# Recognition of HicA by a nanobody

The target is a HicA protein from Rhizobiaceae, possibly a single domain of it. Its site combines a helix face, exposed strands and their adjoining loops, and the binder is a nanobody (VHH) of 126 residues.

Target sequence: MKPAVIREIKELAAEAGADSWELIREGKHLIIDFRFPDRTVRQVMAATPSGPRARRNEAAWLRRKAAA

Starting nanobody: EVQLQASGGGLVQAGGSLRLSCAASGRTISTYVVAWFRQAPGKEREFVTAISWNGGSTSYTDSVKGRFTISRDNAKNTVYLEMNSLKPEDTAVYYCATVETNTEYDDWEPEDLEYWGQGTQVTVSS

In silico complex, binder last:
């Protein structure tokens, strides 16, 4: 996985409030487990993030999944 | 957990139509992408179509564009695949599958999906 993609995932995890993350599968999509205090949220993601607005939307989505 | 039930398959002549249903139970799928895959004898399971969690985005493999329409009815927790102008090459077992994500793409892989339904057979005779 390219360094720029790793940096984007780290930024996403921080914005969503995840404690850590793990790459489960790298293909046409990324499958990533984001670890929150009470649960792990698995997300299927684009291999190339589309920028800060997309990251904010994704973080909000992850927060909603973690709270559910 | 989510259980999916695919139904609506059958035998139909070329040029005919069928509507498949993918009914979900155990949990609402209103935050889930739903995709249809198909597998013909001796071939790998291939992507057919997908619909985003809110219905705002749909994708189709090239061979079915203009002939197939995916839709969702979240009140019934069900996704539909309307198949028109059917061809013998559409013959396959059709599976619905789902994953909870807001991601929208036009090319899904089987490994992207979390829950799978049992298949329903579609047979198109010439």
């Amino acid at each position: 996985m390219k360094p720029a993609v790793i940096r984007e995932i780290k930024e996403l995890a921080a914005e969503a409030g995840a404690d850590s993350w793990e790459l489960i599968r790298e293909g046409k999509h990324l499958i990533i487990d984001f670890r929150f205090p009470d649960r792990t949220v698995r997300q299927v993601m684009a291999a190339t993030p589309s920028g800060p607005r997309a990251r904010r939307n994704e973080a909000a989505w992850l927060r909603r999944k973690a709270a559910a | 957990e989510v259980q999916l039930q695919a139904s609506g398959g059958g035998l139909v002549q070329a040029g005919g139509s069928l509507r498949l249903s993918c009914a979900a139970s155990g949990r609402t799928i209103s935050t889930y992408v739903v995709a249809w895959f198909r597998q013909a004898p001796g071939k790998e399971r291939e992507f057919v179509t997908a619909i985003s969690w809110n219905g705002g985005s749909t994708s189709y493999t090239d061979s079915v564009k203009g002939r197939f329409t995916i839709s969702r009815d979240n009140a019934k927790n069900t996704v539909y695949l309307e198949m028109n102008s059917l061809k013998p090459e559409d013959t396959a077992v059709y599976y619905c599958a789902t994953v909870e994500t807001n991601t929208e793409y036009d090319d899904w892989e089987p490994e992207d999906l979390e829950y799978w339904g049992q298949g329903t057979q579609v047979t198109v005779s010439s």

Numbering runs sequentially along each chain and follows no antibody convention. The target presents E58, W61, R64 and K65 on the helix, R25, I31, Q43, V44 and M45 on strands, and G27, K28, H29 and A46 in loops. The nanobody meets them mainly through its third binding loop, CDR3, joined by T31 of CDR1 and W53 of CDR2.

All structures and outcomes here come from computation, and none has been measured. Each candidate is made from the running best, initially the starting design, and compared with it; swaps are carried forward only when the candidate comes out ahead.

## CDR3 around target Q43

The first candidate, N102L, makes predicted affinity fall sharply. Binder N102 hydrogen-bonds to target Q43 while resting against target W61. Leucine is similar in size but has no side-chain donor or acceptor, so the lost hydrogen bond is a plausible cause. This remains an inference, because the calculation finds no reliable arrangement of the new complex.

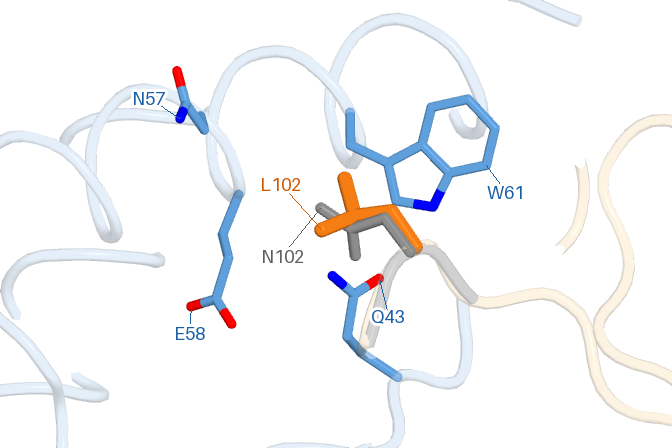
N102L with target Q43, E58 and W61, showing the old side chain in gray, the new one in orange and target residues in blue. Only one of the repeated predictions is pictured each time, with dashes for its possible hydrogen bonds; some don't hold up in repeat predictions, and the text doesn't count them.

T101R/E111Y is strongly disfavored by the calculation. Binder T101 hydrogen-bonds to target Q43 and the backbone of target V44, and farther along CDR3, E111 forms a salt bridge with target R25. The new side chains cannot be placed with confidence. Arginine may crowd the strand and tyrosine gives up a charge pair, but their effects cannot be separated.

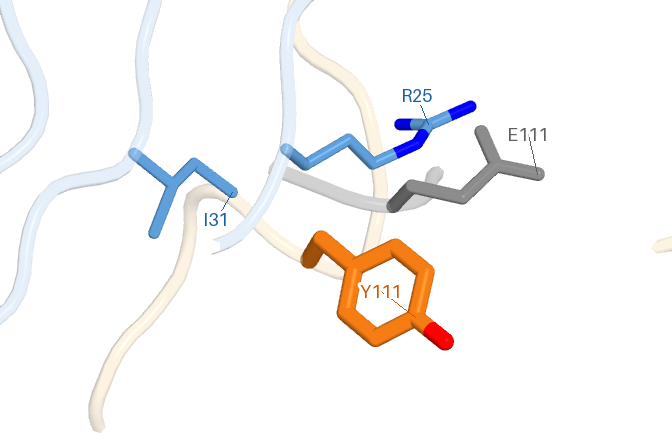
E111Y beside target R25 and I31.

With N102K/Y105E, the modelled interface deteriorates greatly. Binder Y105 normally lies against target H29 and hydrogen-bonds to the backbone of target A46. No dependable structure emerges, though glutamate removes that aromatic surface, and lysine replaces the compact amide at 102 with a long, charged chain.

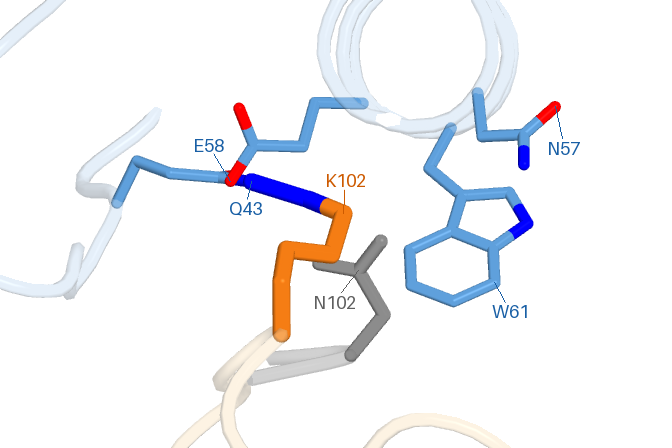
N102K among target Q43, N57, E58 and W61.

## The target's K28 loop and helix face

D107T is expected to reduce affinity. In CDR3, binder D107 leans on target K28 and forms a salt bridge with it. Threonine is polar but neutral, so although its placement is uncertain, the result suggests that the negative charge matters.

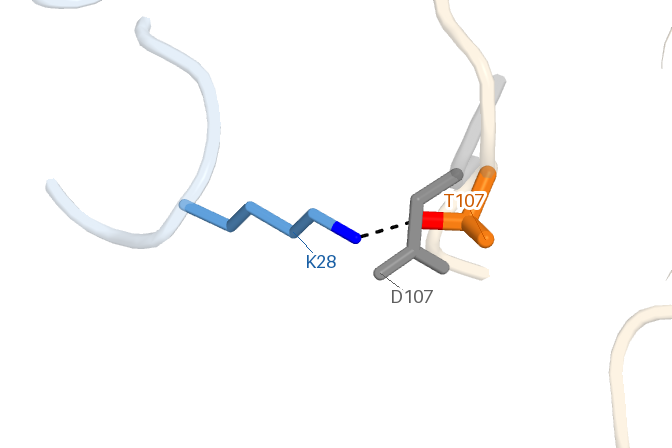
D107T next to target K28.

Predicted affinity falls with W53G/N102G. Both original binder residues touch target W61, whose broad indole ring offers a good packing surface. Glycines remove the side chains and loosen the backbone, either of which could explain why the model does not settle on a binding geometry.

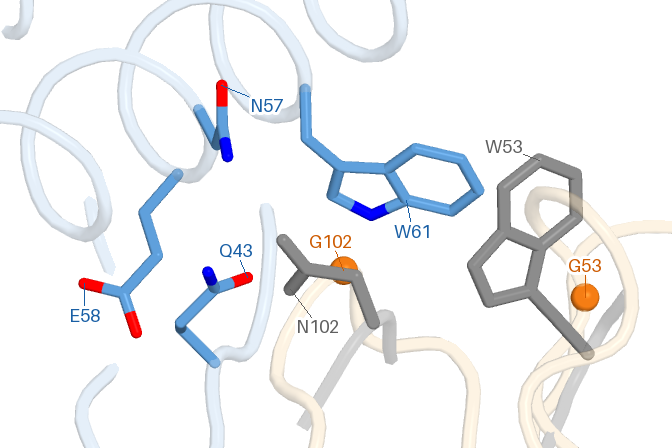
N102G and W53G with target Q43, E58 and W61.

The calculation heavily disfavors N102V. Valine's contacts are unresolved, but its branched hydrocarbon cannot reproduce the asparagine's hydrogen bond to target Q43. Taken with leucine, it suggests that lying beside an aromatic ring such as target W61 does not make a position suitable for a hydrophobic residue.

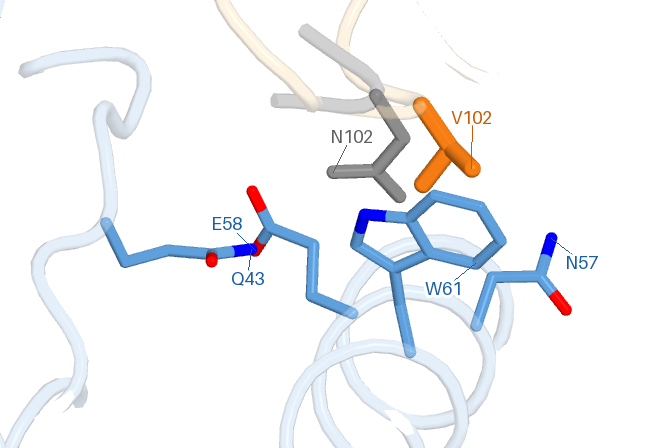
N102V among target Q43, N57, E58 and W61.

For W53T/D107Q, a large loss of affinity is predicted. Threonine offers target W61 much less surface than tryptophan does, and glutamine offers target K28 no countercharge. With separate parts of the site affected and no trustworthy model of the complex, neither swap can be singled out.

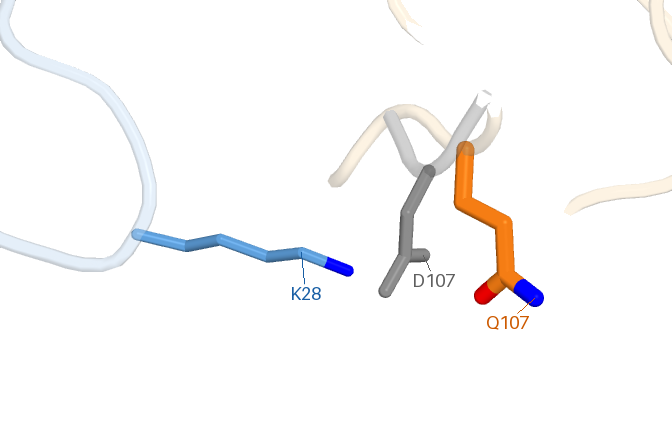
D107Q next to target K28.

Y105R/D107N makes the modelled interface deteriorate severely. The binder gives up the ring that meets target H29 and the acid that pairs with target K28. The resulting contacts are unknown, but this stretch of CDR3 becomes more positive, which probably suits a lysine-bearing loop poorly.

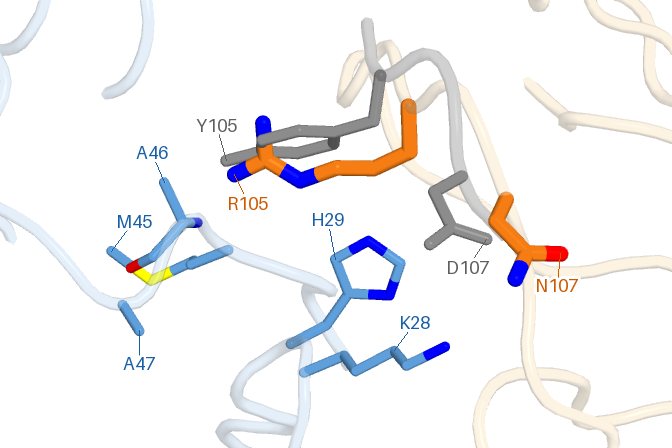
Y105R and D107N with target K28, H29, M45 and A46.

N102H lowers predicted affinity. Histidine can form hydrogen bonds, which may be why it costs less than leucine or valine. Its larger ring may nevertheless miss the geometry that asparagine achieves between target Q43 and W61; the modelled structure is too uncertain to tell.

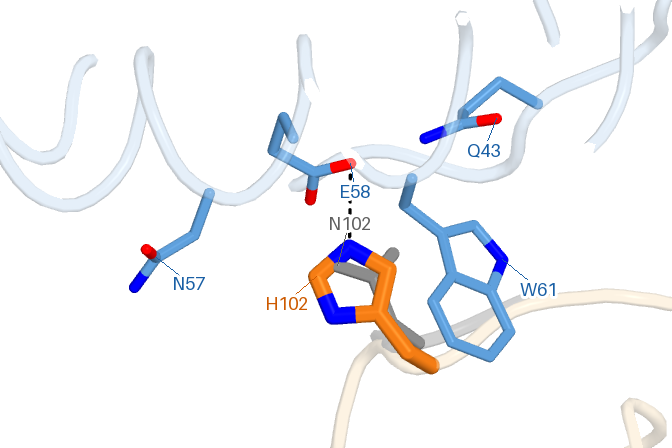
N102H among target Q43, N57, E58 and W61.

## The basic patch at target R25 and K28

N102D/D112Y is disfavored by the calculation. Binder D112, late in CDR3, forms a salt bridge with target R25, hydrogen-bonds to target H29 and sits against target H29 and V44. Tyrosine trades its charge for bulk, while aspartate at 102 keeps asparagine's shape but loses its donor group. Either could be responsible, and no clear binding mode distinguishes them.

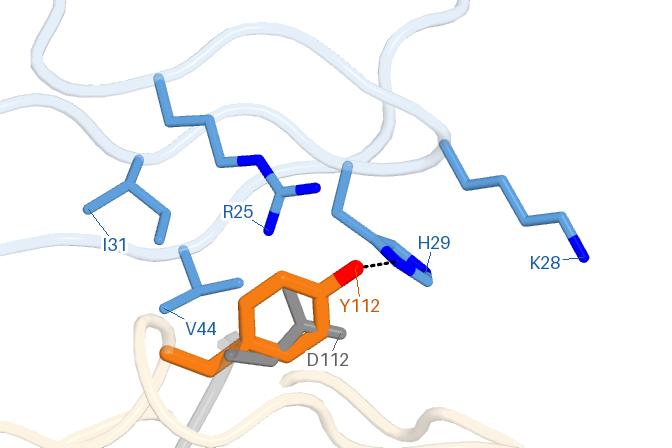
D112Y with target R25, H29 and V44.

The candidate T101I/E111S is expected to reduce affinity. Isoleucine retains threonine's branching but lacks a hydroxyl to offer target Q43 and the V44 backbone, and serine cannot replace the salt bridge to target R25. Without a reliable structure, lost polar contacts are only a likely explanation.

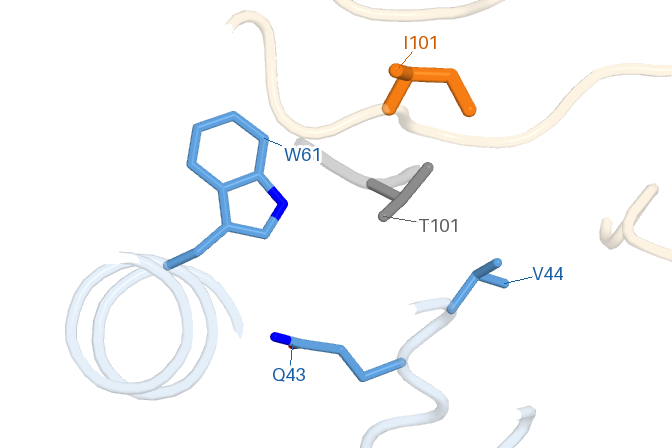
T101I beside target Q43, V44 and W61.

Predicted affinity drops steeply for E111N/D112N. Both binder acids originally pair with target R25, and the swaps leave neutral amides in their place. Their contacts cannot be established, but the result suggests that hydrogen-bonding capacity is a poor substitute for charge around this arginine.

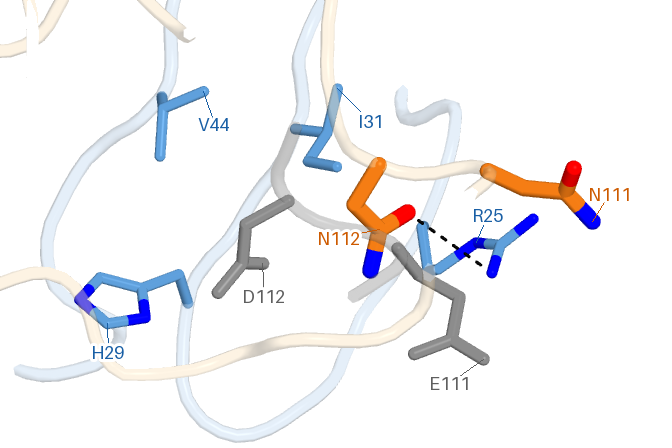
D112N and E111N with target R25, H29, I31 and V44.

With D107Y, the modelled interface deteriorates markedly, and the nanobody has no well-defined placement. Like threonine, tyrosine removes the charge facing target K28. The heavier penalty may reflect the added difficulty of accommodating a large ring beside the target loop.

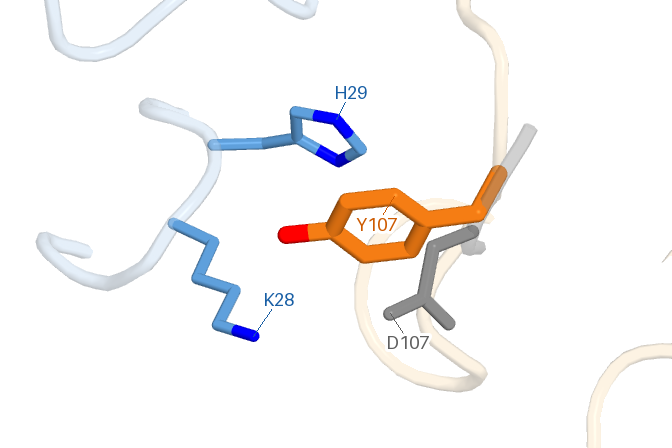
D107Y beside target K28 and H29.

## From target W61 to the V44 strand

T31V/N102R is expected to reduce affinity greatly. Binder T31 touches target W61, and valine preserves its shape while removing its hydroxyl. Arginine puts a long cation where asparagine meets target Q43. The earlier single swaps make position 102 the likelier cause, but this pair neither isolates it nor yields interpretable contacts.

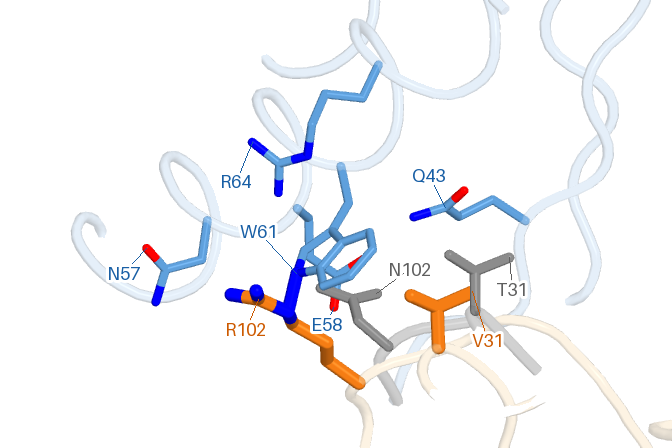
N102R and T31V with target Q43, E58, W61 and R64.

The calculation disfavors Y105K/W108F. Lysine removes the binder ring lying on target H29, while phenylalanine shrinks a CDR3 residue that only grazes target H29 and V44. Y105 has more contact to lose, but the new geometry is unresolved and a role for W108 cannot be excluded.

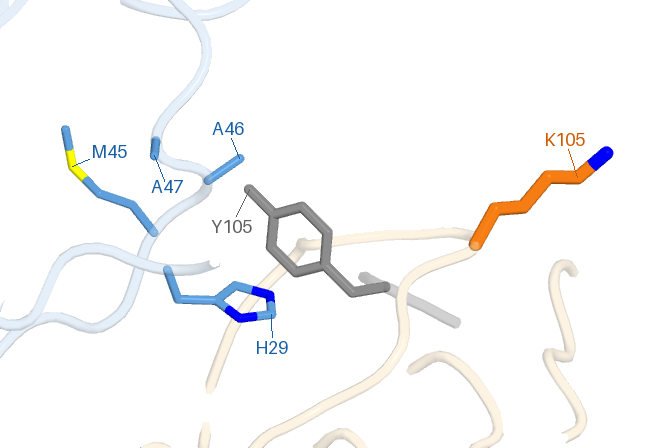
Y105K with target H29, M45, A46 and A47.

With T101N, predicted affinity rises. Asparagine keeps the hydrogen bonds to target Q43 and the V44 backbone and adds packing against V44. Elsewhere, binder Y105 gains a hydrogen bond to that same backbone as binder T103 loses its own, and binder E109 gains one to the backbone of target K28. The slightly longer polar side chain may let CDR3 settle more favorably. This candidate becomes the running best.

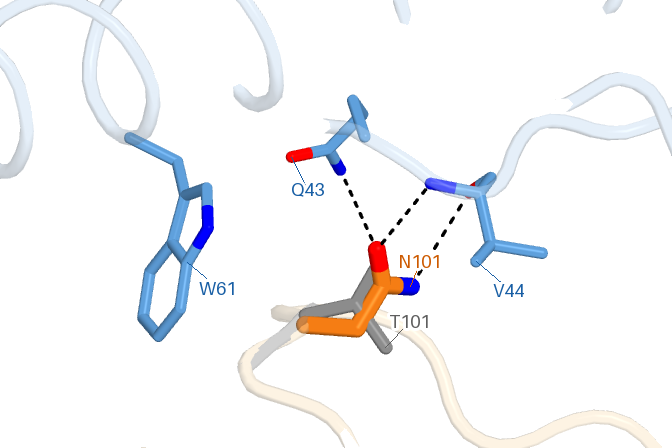
T101N beside target Q43, V44 and W61.

T31Y/T103L, added to T101N, is expected to enhance affinity further. Binder Y31 keeps threonine's contact with target W61 and also reaches target R64. Binder T103 has no stable partner in the running best, whereas L103 lies against target V44, M45 and A46. Both changes make chemical sense, since a ring can pack on tryptophan and arginine and leucine suits a nonpolar patch, but neither can be credited alone.

Neighbouring contacts shift too. Binder E100 gains a salt bridge with target R64, and binder D106 now touches and hydrogen-bonds to target H29. In exchange, binder N101 loses its hydrogen bond to target Q43 and its packing on V44, and binder Y105 no longer rests on target H29. Both swaps are kept.

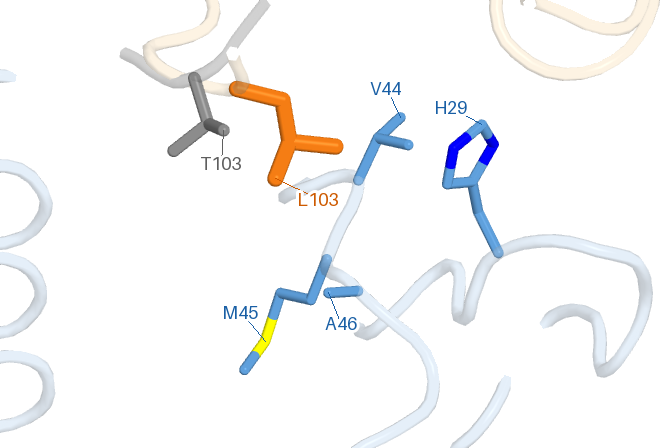
T103L with target H29, V44, M45 and A46.

## The assembled interface

The best design overall is T31Y/T101N/T103L. The calculation favors it strongly over the start, although its predicted interface carries only moderate confidence.

Final nanobody: EVQLQASGGGLVQAGGSLRLSCAASGRTISYYVVAWFRQAPGKEREFVTAISWNGGSTSYTDSVKGRFTISRDNAKNTVYLEMNSLKPEDTAVYYCATVENNLEYDDWEPEDLEYWGQGTQVTVSS

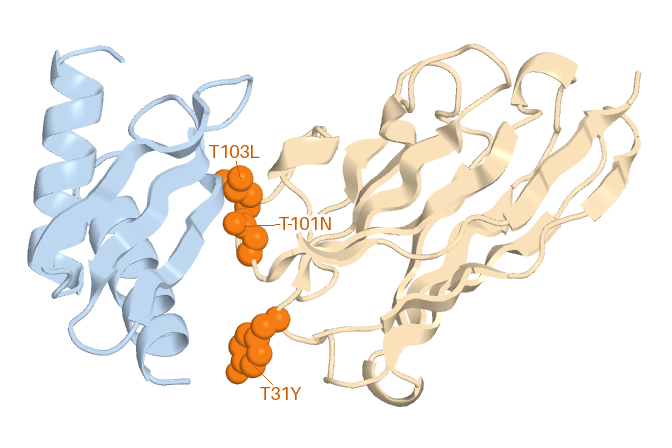
The whole final complex, with the target in pale blue, the binder in pale orange and side chains that differ from the start as orange spheres.

## What HicA asks of a binder

The predictions favor an acidic CDR3 facing the target's basic residues. In the final model, binder D106 and D107 pair with target K28, binder E109 and E111 with target R25, and binder E100 with target R64, while binder D112 contacts target H29 and V44. The evidence is most direct for D107, where single neutral replacements lower predicted affinity.

At the centre, the predictions favor compact amides. Binder N101 hydrogen-bonds to the backbone of target V44, and binder N102 bonds to target Q43 and E58 while touching W61. Every candidate that replaces N102 is disfavored.

Larger packing groups are favored on either side: binder Y31 and W53 against target W61, and binder L103 against target V44, M45 and A46, although these positions are tested only in paired swaps. The changes to avoid, by these predictions, are neutralizing the CDR3 acids and making position 102 hydrophobic or bulky. Paired swaps also argue, less firmly, against shrinking binder W53, putting a charge at binder 105, or placing arginine or isoleucine at binder 101.